# An antibody Fv against a plasmid stabilization protein

The target is a plasmid stabilization protein from the Microgenomates group, or possibly one domain of it: MTYQIFYVESVLEDIQRLDNVTKKRLKKKIEIYIKNPLRYASKLISPSLGTYRWRIGNYRVVFDLKDKQVIILKIKHRREIYR

The starting binder is an antibody Fv: VH: EVKLHQSGAELVNPGASVKISCKAPGYTFTDYETEWVKQRPGHGLEWIGEIDPEDGKTNYNEKFKDKATFTADTSSNTAYMQLSSLTSDDSAVYYCAKPVFEYWGQGTTVTVSS VL: DIELTQSPSSMYASLGERVTITCKASQDVEYELNWFQQKPGKSPKTLIYHTDNLEDGVPSRFSGSGSGQDYSLIISSLEFEDMGIYYCLQFFDNPWTFGGGTKLELK

Folding the sequences together gives this model.
Amino acid sequence: MTYQIFYVESVLEDIQRLDNVTKKRLKKKIEIYIKNPLRYASKLISPSLGTYRWRIGNYRVVFDLKDKQVIILKIKHRREIYR
Amino acid sequence: EVKLHQSGAELVNPGASVKISCKAPGYTFTDYETEWVKQRPGHGLEWIGEIDPEDGKTNYNEKFKDKATFTADTSSNTAYMQLSSLTSDDSAVYYCAKPVFEYWGQGTTVTVSS
Amino acid sequence: DIELTQSPSSMYASLGERVTITCKASQDVEYELNWFQQKPGKSPKTLIYHTDNLEDGVPSRFSGSGSGQDYSLIISSLEFEDMGIYYCLQFFDNPWTFGGGTKLELK
Repeated sequence: MTYQIFYVESVLEDIQRLDNVTKKRLKKKIEIYIKNPLRYASKLISPSLGTYRWRIGNYRVVFDLKDKQVIILKIKHRREIYR
Repeated sequence: EVKLHQSGAELVNPGASVKISCKAPGYTFTDYETEWVKQRPGHGLEWIGEIDPEDGKTNYNEKFKDKATFTADTSSNTAYMQLSSLTSDDSAVYYCAKPVFEYWGQGTTVTVSS
Repeated sequence: DIELTQSPSSMYASLGERVTITCKASQDVEYELNWFQQKPGKSPKTLIYHTDNLEDGVPSRFSGSGSGQDYSLIISSLEFEDMGIYYCLQFFDNPWTFGGGTKLELK
């Protein structure tokens, strides 16, 4: 059984602001990683922000994993840490 | 188990160029970047950079940006690294790998003659 | 560049001994650290990915731990086949960098 993916609403809004090339790359990598989510994931130091993180180019995808569900909580460019 | 196959050893003259191939028959080539790593005898490992074969985007270690050039041919599932203006410091074993180093190629030895 | 300092640079150990190799990063690498083993004439082989996950086919005597700047590879009971050179790698920030290696030899 494959994992189901869910996006919180704020993430869907942030994705809409990305250029089309970036959206396509993120979508493709997320679809690859969802087949084995923990293989490519780092643990986060602060679990209140989310449990795991994928690295996709210059982007970081923060998610929780629960009962074969991947819940995408945040997608940020690494430079946006200062904002 | 080898998921990446590299071209054979090279003996080359100083100032020449060499092109190393890395074929990925064991996984979907366009799904993953190809990493390139240099190992000199007794000097450990250095990351050279990577290429995303889907869109051709490259990311070079600044140290190697004037030395290495990456290309990829999606029709043959093969990544390439060209090393230019070869010197004795370029004599090394070069590896390709699948990120984050899940699979390594067998290595390609480049020897720059003196 | 993030510098990784491995300790020790070389060591001798006896069969059955617990071996600990450390990797200290010049800044927090947030668990984005792998461990590799390289035997003479062979490609590196991944042992541990993302700090503490054992790669498939790697014996359970290998383990990893750490956080922040401080990471360790542990061999709980050394076997003859464990001789070789061990490397850590951070992939937190570009350029990705390797530690200098730890040569492990049988006493």

The site is rich in positive charge. Its helices carry Arg25, Lys28, Lys29, Ile32, Arg39 and Tyr40, its strands Arg53 and Arg55, and its loops Ser42, Lys43, Ile45 and Arg78.

Binder residues are marked H: (heavy) or L: (light) and numbered sequentially along each chain; unprefixed residues belong to the target. Each step is compared with the parent, the best design so far. All structures, and all judgments of whether binding rises, falls or holds, are computed rather than measured.

## H:Tyr32Phe + L:Glu32Ala + L:Asp52Ser + L:Glu55Asp

Do these swaps leave binding intact? No, they are predicted to impair it. H:Tyr32 loses the hydroxyl that could explain its hydrogen bond to Tyr40. L:Glu32 and L:Asp52 lose the charges that pair with Arg53, Arg55 and Lys43, while L:Glu55, partner of Arg39, is shortened. The variant has no reliable placement, so its contacts are unknown.

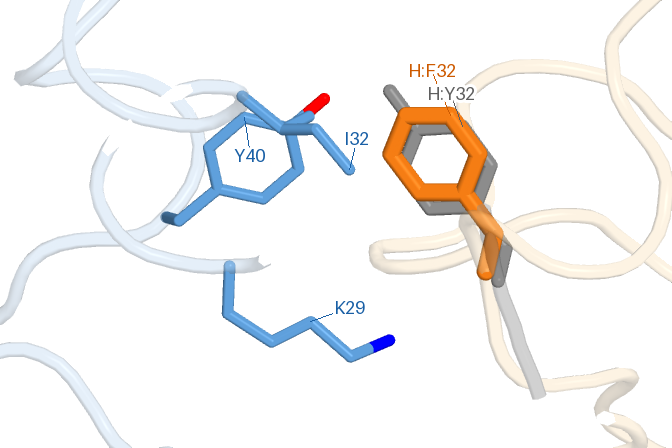
H:Tyr32Phe near Lys29, Ile32 and Tyr40, with the old side chain gray, the new one orange and target residues blue. Here and below, any dashes link polar atoms that lie close in one sampled model; the discussion ignores those that don't recur across predictions.

## H:Tyr32Leu + H:Glu54Gly + H:Val100Phe + L:Phe91Tyr

Does this set strengthen binding? No, predicted binding gets much weaker, and the pose is uncertain. Leucine replaces the ring resting on Ile32 and Tyr40, and glycine removes H:Glu54's salt bridge to Lys28. Either could matter, as could the added bulk at the other positions.

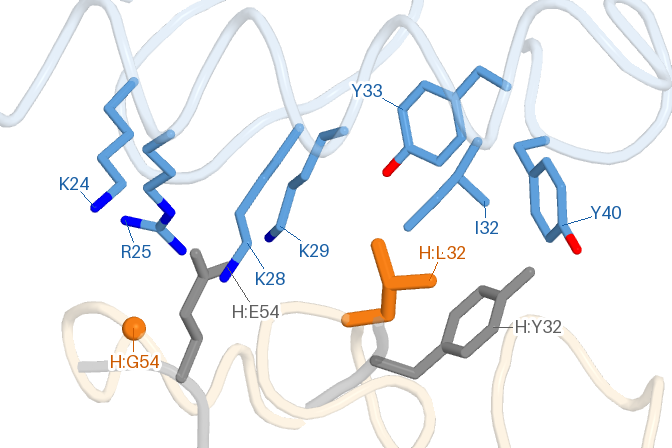
H:Tyr32Leu + H:Glu54Gly near Lys28, Ile32 and Tyr40.

## H:Asp31Gly + L:Asp52Tyr

If we make this pair, do we lose predicted affinity? Yes, it falls steeply. In the parent, H:Asp31 lies against Ile32 and hydrogen-bonds through its backbone to Lys29, while L:Asp52 pairs with Lys43. No convincing complex emerges, perhaps because both swaps strip acid from a basic site.

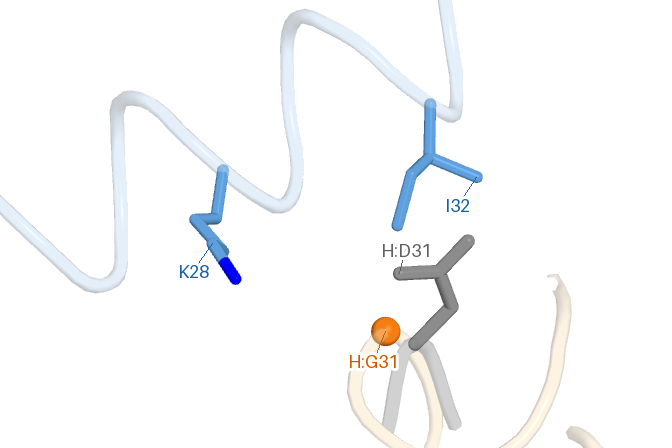
H:Asp31Gly near Lys28 and Ile32.

## H:Thr30Tyr + H:Tyr32Met

Is the binder improved by these swaps? It appears not; modelled binding worsens greatly, with no settled pose. H:Thr30 holds Lys28 through its backbone, which a bulky tyrosine might displace. Methionine offers Tyr40 neither a ring nor a hydroxyl.

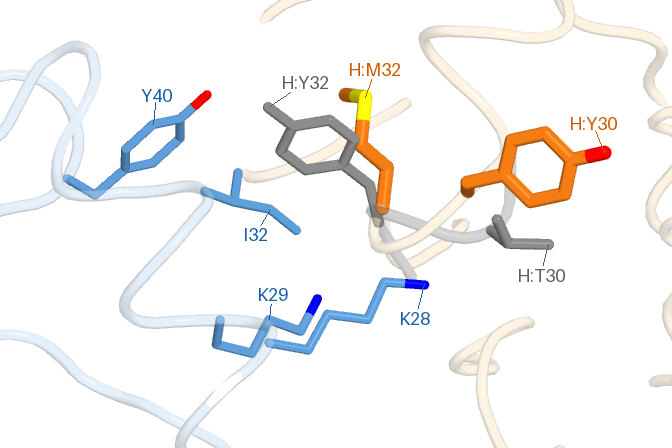
H:Thr30Tyr + H:Tyr32Met laid onto the parent's pose, near Lys28, Ile32 and Tyr40.

## H:Glu102Gln + L:Tyr31Glu

The verdict on this pair? Strongly detrimental in the prediction. Glutamine keeps H:Glu102's shape but cannot form its salt bridge to Arg39. L:Tyr31 gives up the ring that covers Lys43 and Ile45. Without a dependable pose we cannot separate these losses, but adding acid elsewhere does not rescue the design.

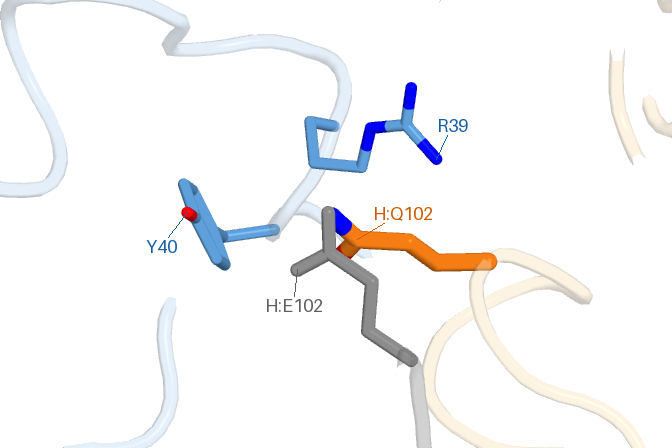
H:Glu102Gln near Arg39 and Tyr40.

## H:Tyr32Leu + H:Lys57Ser + L:Glu32Met + L:Phe92Ala

Does binding survive these swaps? No, it is predicted to suffer badly, and docking is uncertain. The ring at H:32 goes again, and methionine cannot reproduce L:Glu32's polar bonds to Ser42, Arg53 and Arg55. H:Lys57 has no steady contact to lose, and L:Phe92 binds Arg55 through its backbone, so their roles are less clear.

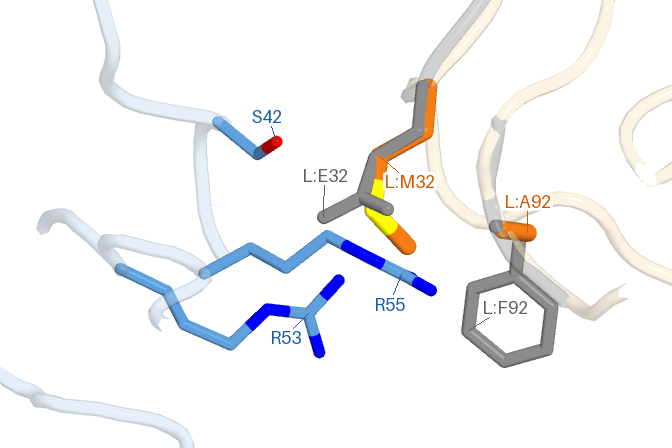
L:Glu32Met + L:Phe92Ala laid onto the parent's pose, near Ser42, Arg53 and Arg55.

## H:Thr30Ile + H:Asp55Glu + L:Asp28Pro + L:Phe91Trp

Do these swaps tighten the complex? No, computed binding is far weaker, with no trustworthy pose. H:Asp55 and L:Asp28 only graze Arg25 and Ile45, and the other two residues bond through their backbones. The contacts do not explain the loss, though proline or tryptophan could distort a loop.

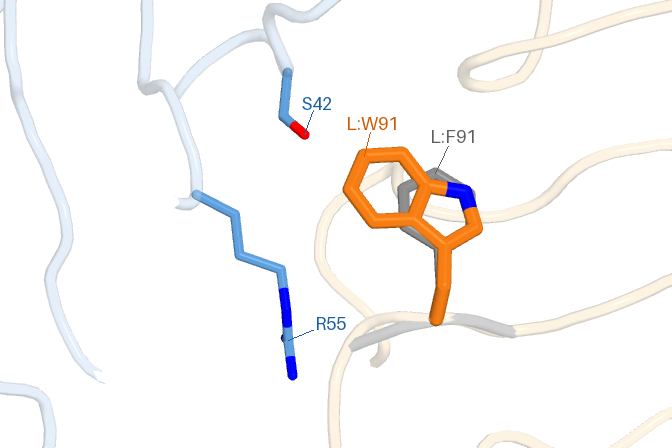
L:Phe91Trp laid onto the parent's pose, near Ser42 and Arg55.

## L:Tyr49Phe

Does this swap cost affinity? No, predicted affinity stays about the same. This framework residue leans on Arg39 with either ring, so the hydroxyl seems dispensable. The parent stays.

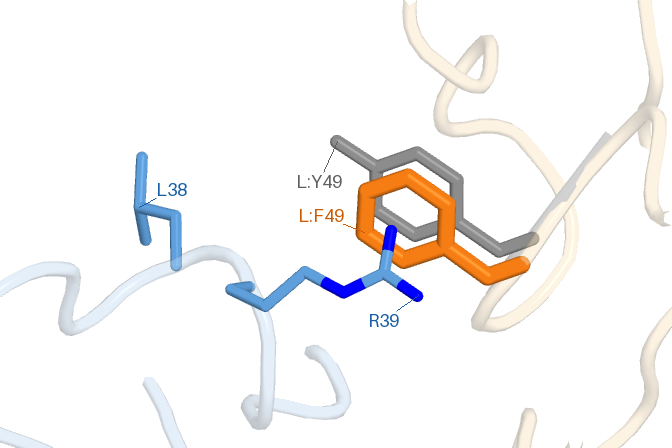
L:Tyr49Phe near Leu38 and Arg39.

## H:Tyr32His + H:Asp52Asn + L:Tyr49Phe + L:Glu55Asp

Is this combination an improvement? It appears not; predicted binding is much worse and the pose unresolved. L:Tyr49Phe is harmless alone, so suspicion falls on the others. They shrink the ring against Ile32 and Tyr40, neutralize Arg25's partner H:Asp52, and shorten the reach toward Arg39.

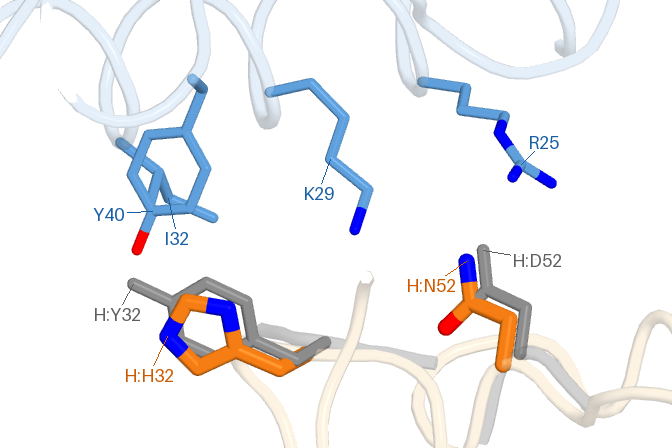
H:Tyr32His + H:Asp52Asn laid onto the parent's pose, near Arg25, Ile32 and Tyr40.

## H:Asp31Tyr + L:Tyr49Ile

How do these two fare? They are predicted to be very damaging, leaving no firm placement. A large ring replaces the small acid beside Lys29 and Ile32, while a branched chain replaces the ring on Arg39. Crowding or lost charge at H:31 is plausible, but neither swap is isolated.

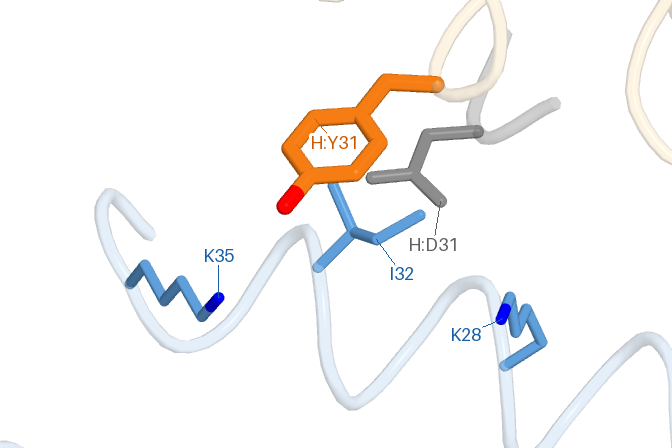
H:Asp31Tyr near Lys28, Ile32 and Lys35.

## L:Asp52Asn + L:Asn94Ser

Does this pair leave binding intact? No, it is predicted to impair it severely. L:Asn94 merely brushes Arg55, so the forfeited salt bridge from L:Asp52 to Lys43 is the more obvious suspect. With no credible pose, that remains an inference.

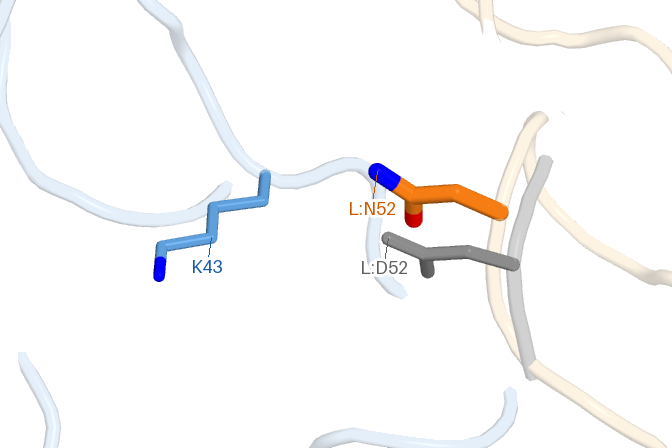
L:Asp52Asn near Lys43.

## H:Glu102Lys + L:Asp52Glu

Do these swaps strengthen binding? No, modelled binding weakens sharply, and the pose is again doubtful. Lysine puts a positive charge where H:Glu102 pairs with Arg39, which should repel. L:Asp52Glu keeps its charge, yet every swap at L:52 has come in a losing design, so length might matter too.

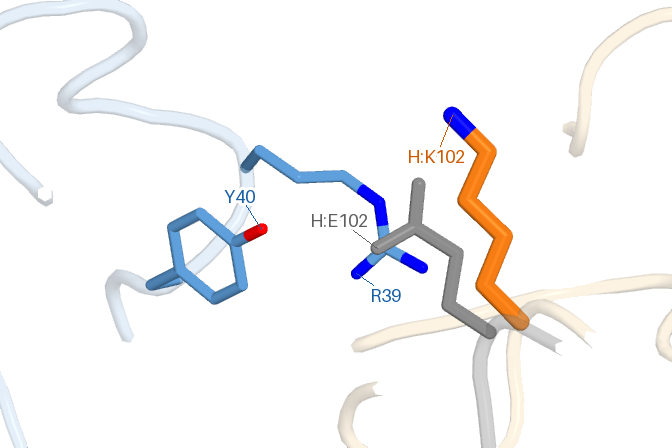
H:Glu102Lys near Arg39 and Tyr40.

## H:Lys57Trp

If we make this swap, do we lose affinity? No, we are predicted to gain it. The lysine has no steady contact, whereas tryptophan lies against Arg25 and the target's Gly57. Nearby, H:Asp52 now packs against Arg25 and H:Asp55 forms a salt bridge with it. A broad ring suits arginine's flat end, and since serine here accompanied a loss, the ring may matter beyond the removal of charge. This becomes the parent.

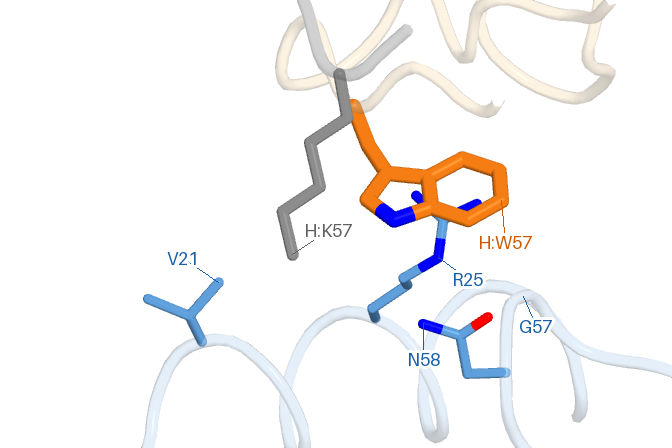
H:Lys57Trp near Val21, Arg25, Gly57 and Asn58.

## H:Val100Leu + L:Tyr31Arg + L:Glu32Asp + L:Leu33Phe

Is the binder improved by this set? It appears so; predicted binding is better. Like the tyrosine, L:Arg31 rests on Ile45, but it trades packing on Lys43 for a hydrogen bond to that residue's backbone, and its own backbone bonds to Ser42. L:Asp32 keeps the glutamate's bonds to Ser42 and Arg53. Elsewhere, L:Glu30 adds a backbone hydrogen bond to Arg53, and L:Ser67 meets Ile45.

H:Leu100 and L:Phe33 make no steady contact. The new hydrogen bonds may explain the gain, but no single swap can claim it, and all four carry forward.

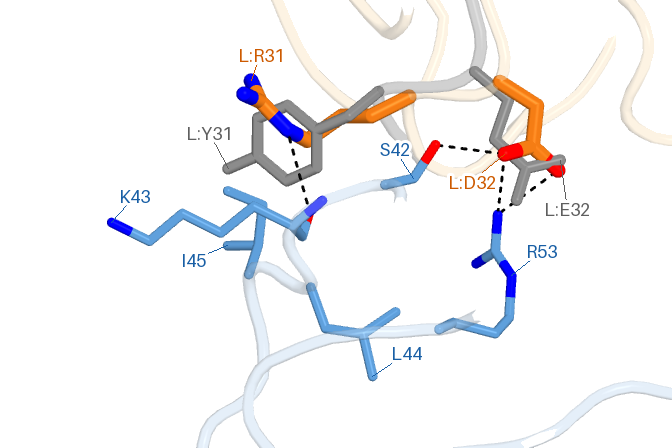
L:Tyr31Arg + L:Glu32Asp near Ser42, Lys43, Ile45 and Arg53.

## H:Pro99Arg + L:Tyr49Thr

The verdict on these swaps? Beneficial, as predicted. Where proline makes no steady contact, H:Arg99 hydrogen-bonds to Tyr33 and lies against Tyr40. L:Thr49 keeps only a glancing touch on Arg39, so a ring there is apparently not essential.

The surroundings shift too. H:Asp31 gains a salt bridge to Lys28, H:Asp52 trades Lys28 for Lys29, and H:Leu100 reaches Arg55, while Arg25 loses its bridge to H:Glu33 and its packing with H:Asp52. The arginine is the likelier contributor, though it is not tested alone. Both swaps are kept.

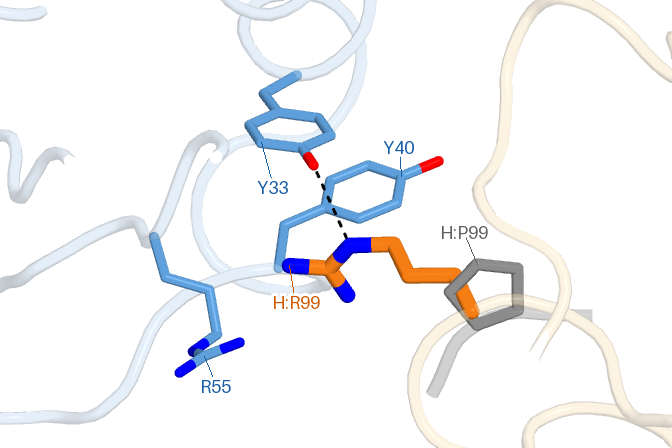
H:Pro99Arg near Tyr33, Tyr40 and Arg55.

## The resulting design

The best design carries H:Lys57Trp + H:Pro99Arg + H:Val100Leu + L:Tyr31Arg + L:Glu32Asp + L:Leu33Phe + L:Tyr49Thr. It is predicted to bind far better than the start, with a confidently modelled interface.

Its sequence is: VH: EVKLHQSGAELVNPGASVKISCKAPGYTFTDYETEWVKQRPGHGLEWIGEIDPEDGWTNYNEKFKDKATFTADTSSNTAYMQLSSLTSDDSAVYYCAKRLFEYWGQGTTVTVSS VL: DIELTQSPSSMYASLGERVTITCKASQDVERDFNWFQQKPGKSPKTLITHTDNLEDGVPSRFSGSGSGQDYSLIISSLEFEDMGIYYCLQFFDNPWTFGGGTKLELK

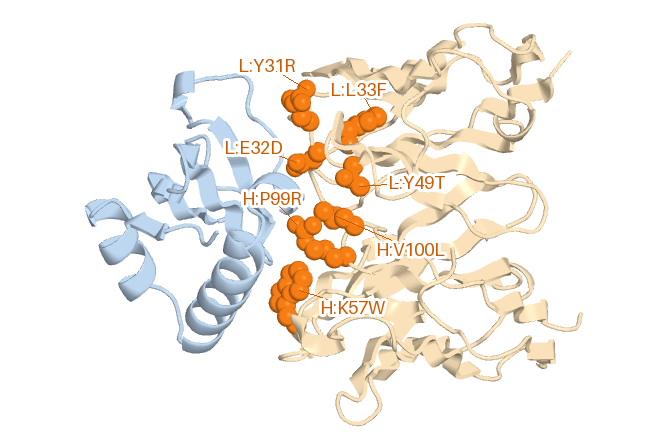
The final complex, with the target pale blue, the binder pale orange and changed side chains as orange spheres.

## What this target wants

The predictions favor acids facing the target's positive charges: H:31, H:33, H:52, H:54 and H:55 around Arg25, Lys28 and Lys29; H:102 and L:55 at Arg39; L:30 and L:32 at Arg53; and L:93 at Arg78.

They also favor tyrosine at H:32 against Ile32 and Tyr40, and tryptophan at H:57 against Arg25, the only gain traced to one swap. Even on this basic surface, arginine fits where it finds neutral partners: Tyr33 and Tyr40 for H:99, and Ile45 and the loop backbone for L:31. Arg55 is met by H:Leu100, L:Phe91 and L:Trp96, while L:49 is more permissive.

The predictions discourage neutralizing or reversing the interface acids, replacing H:Tyr32, or enlarging H:30 and L:91. Aspartate also looks safest at L:52, although its Lys43 bridge is absent from the final model. These warnings all come from combined swaps, so each is tentative for any one position.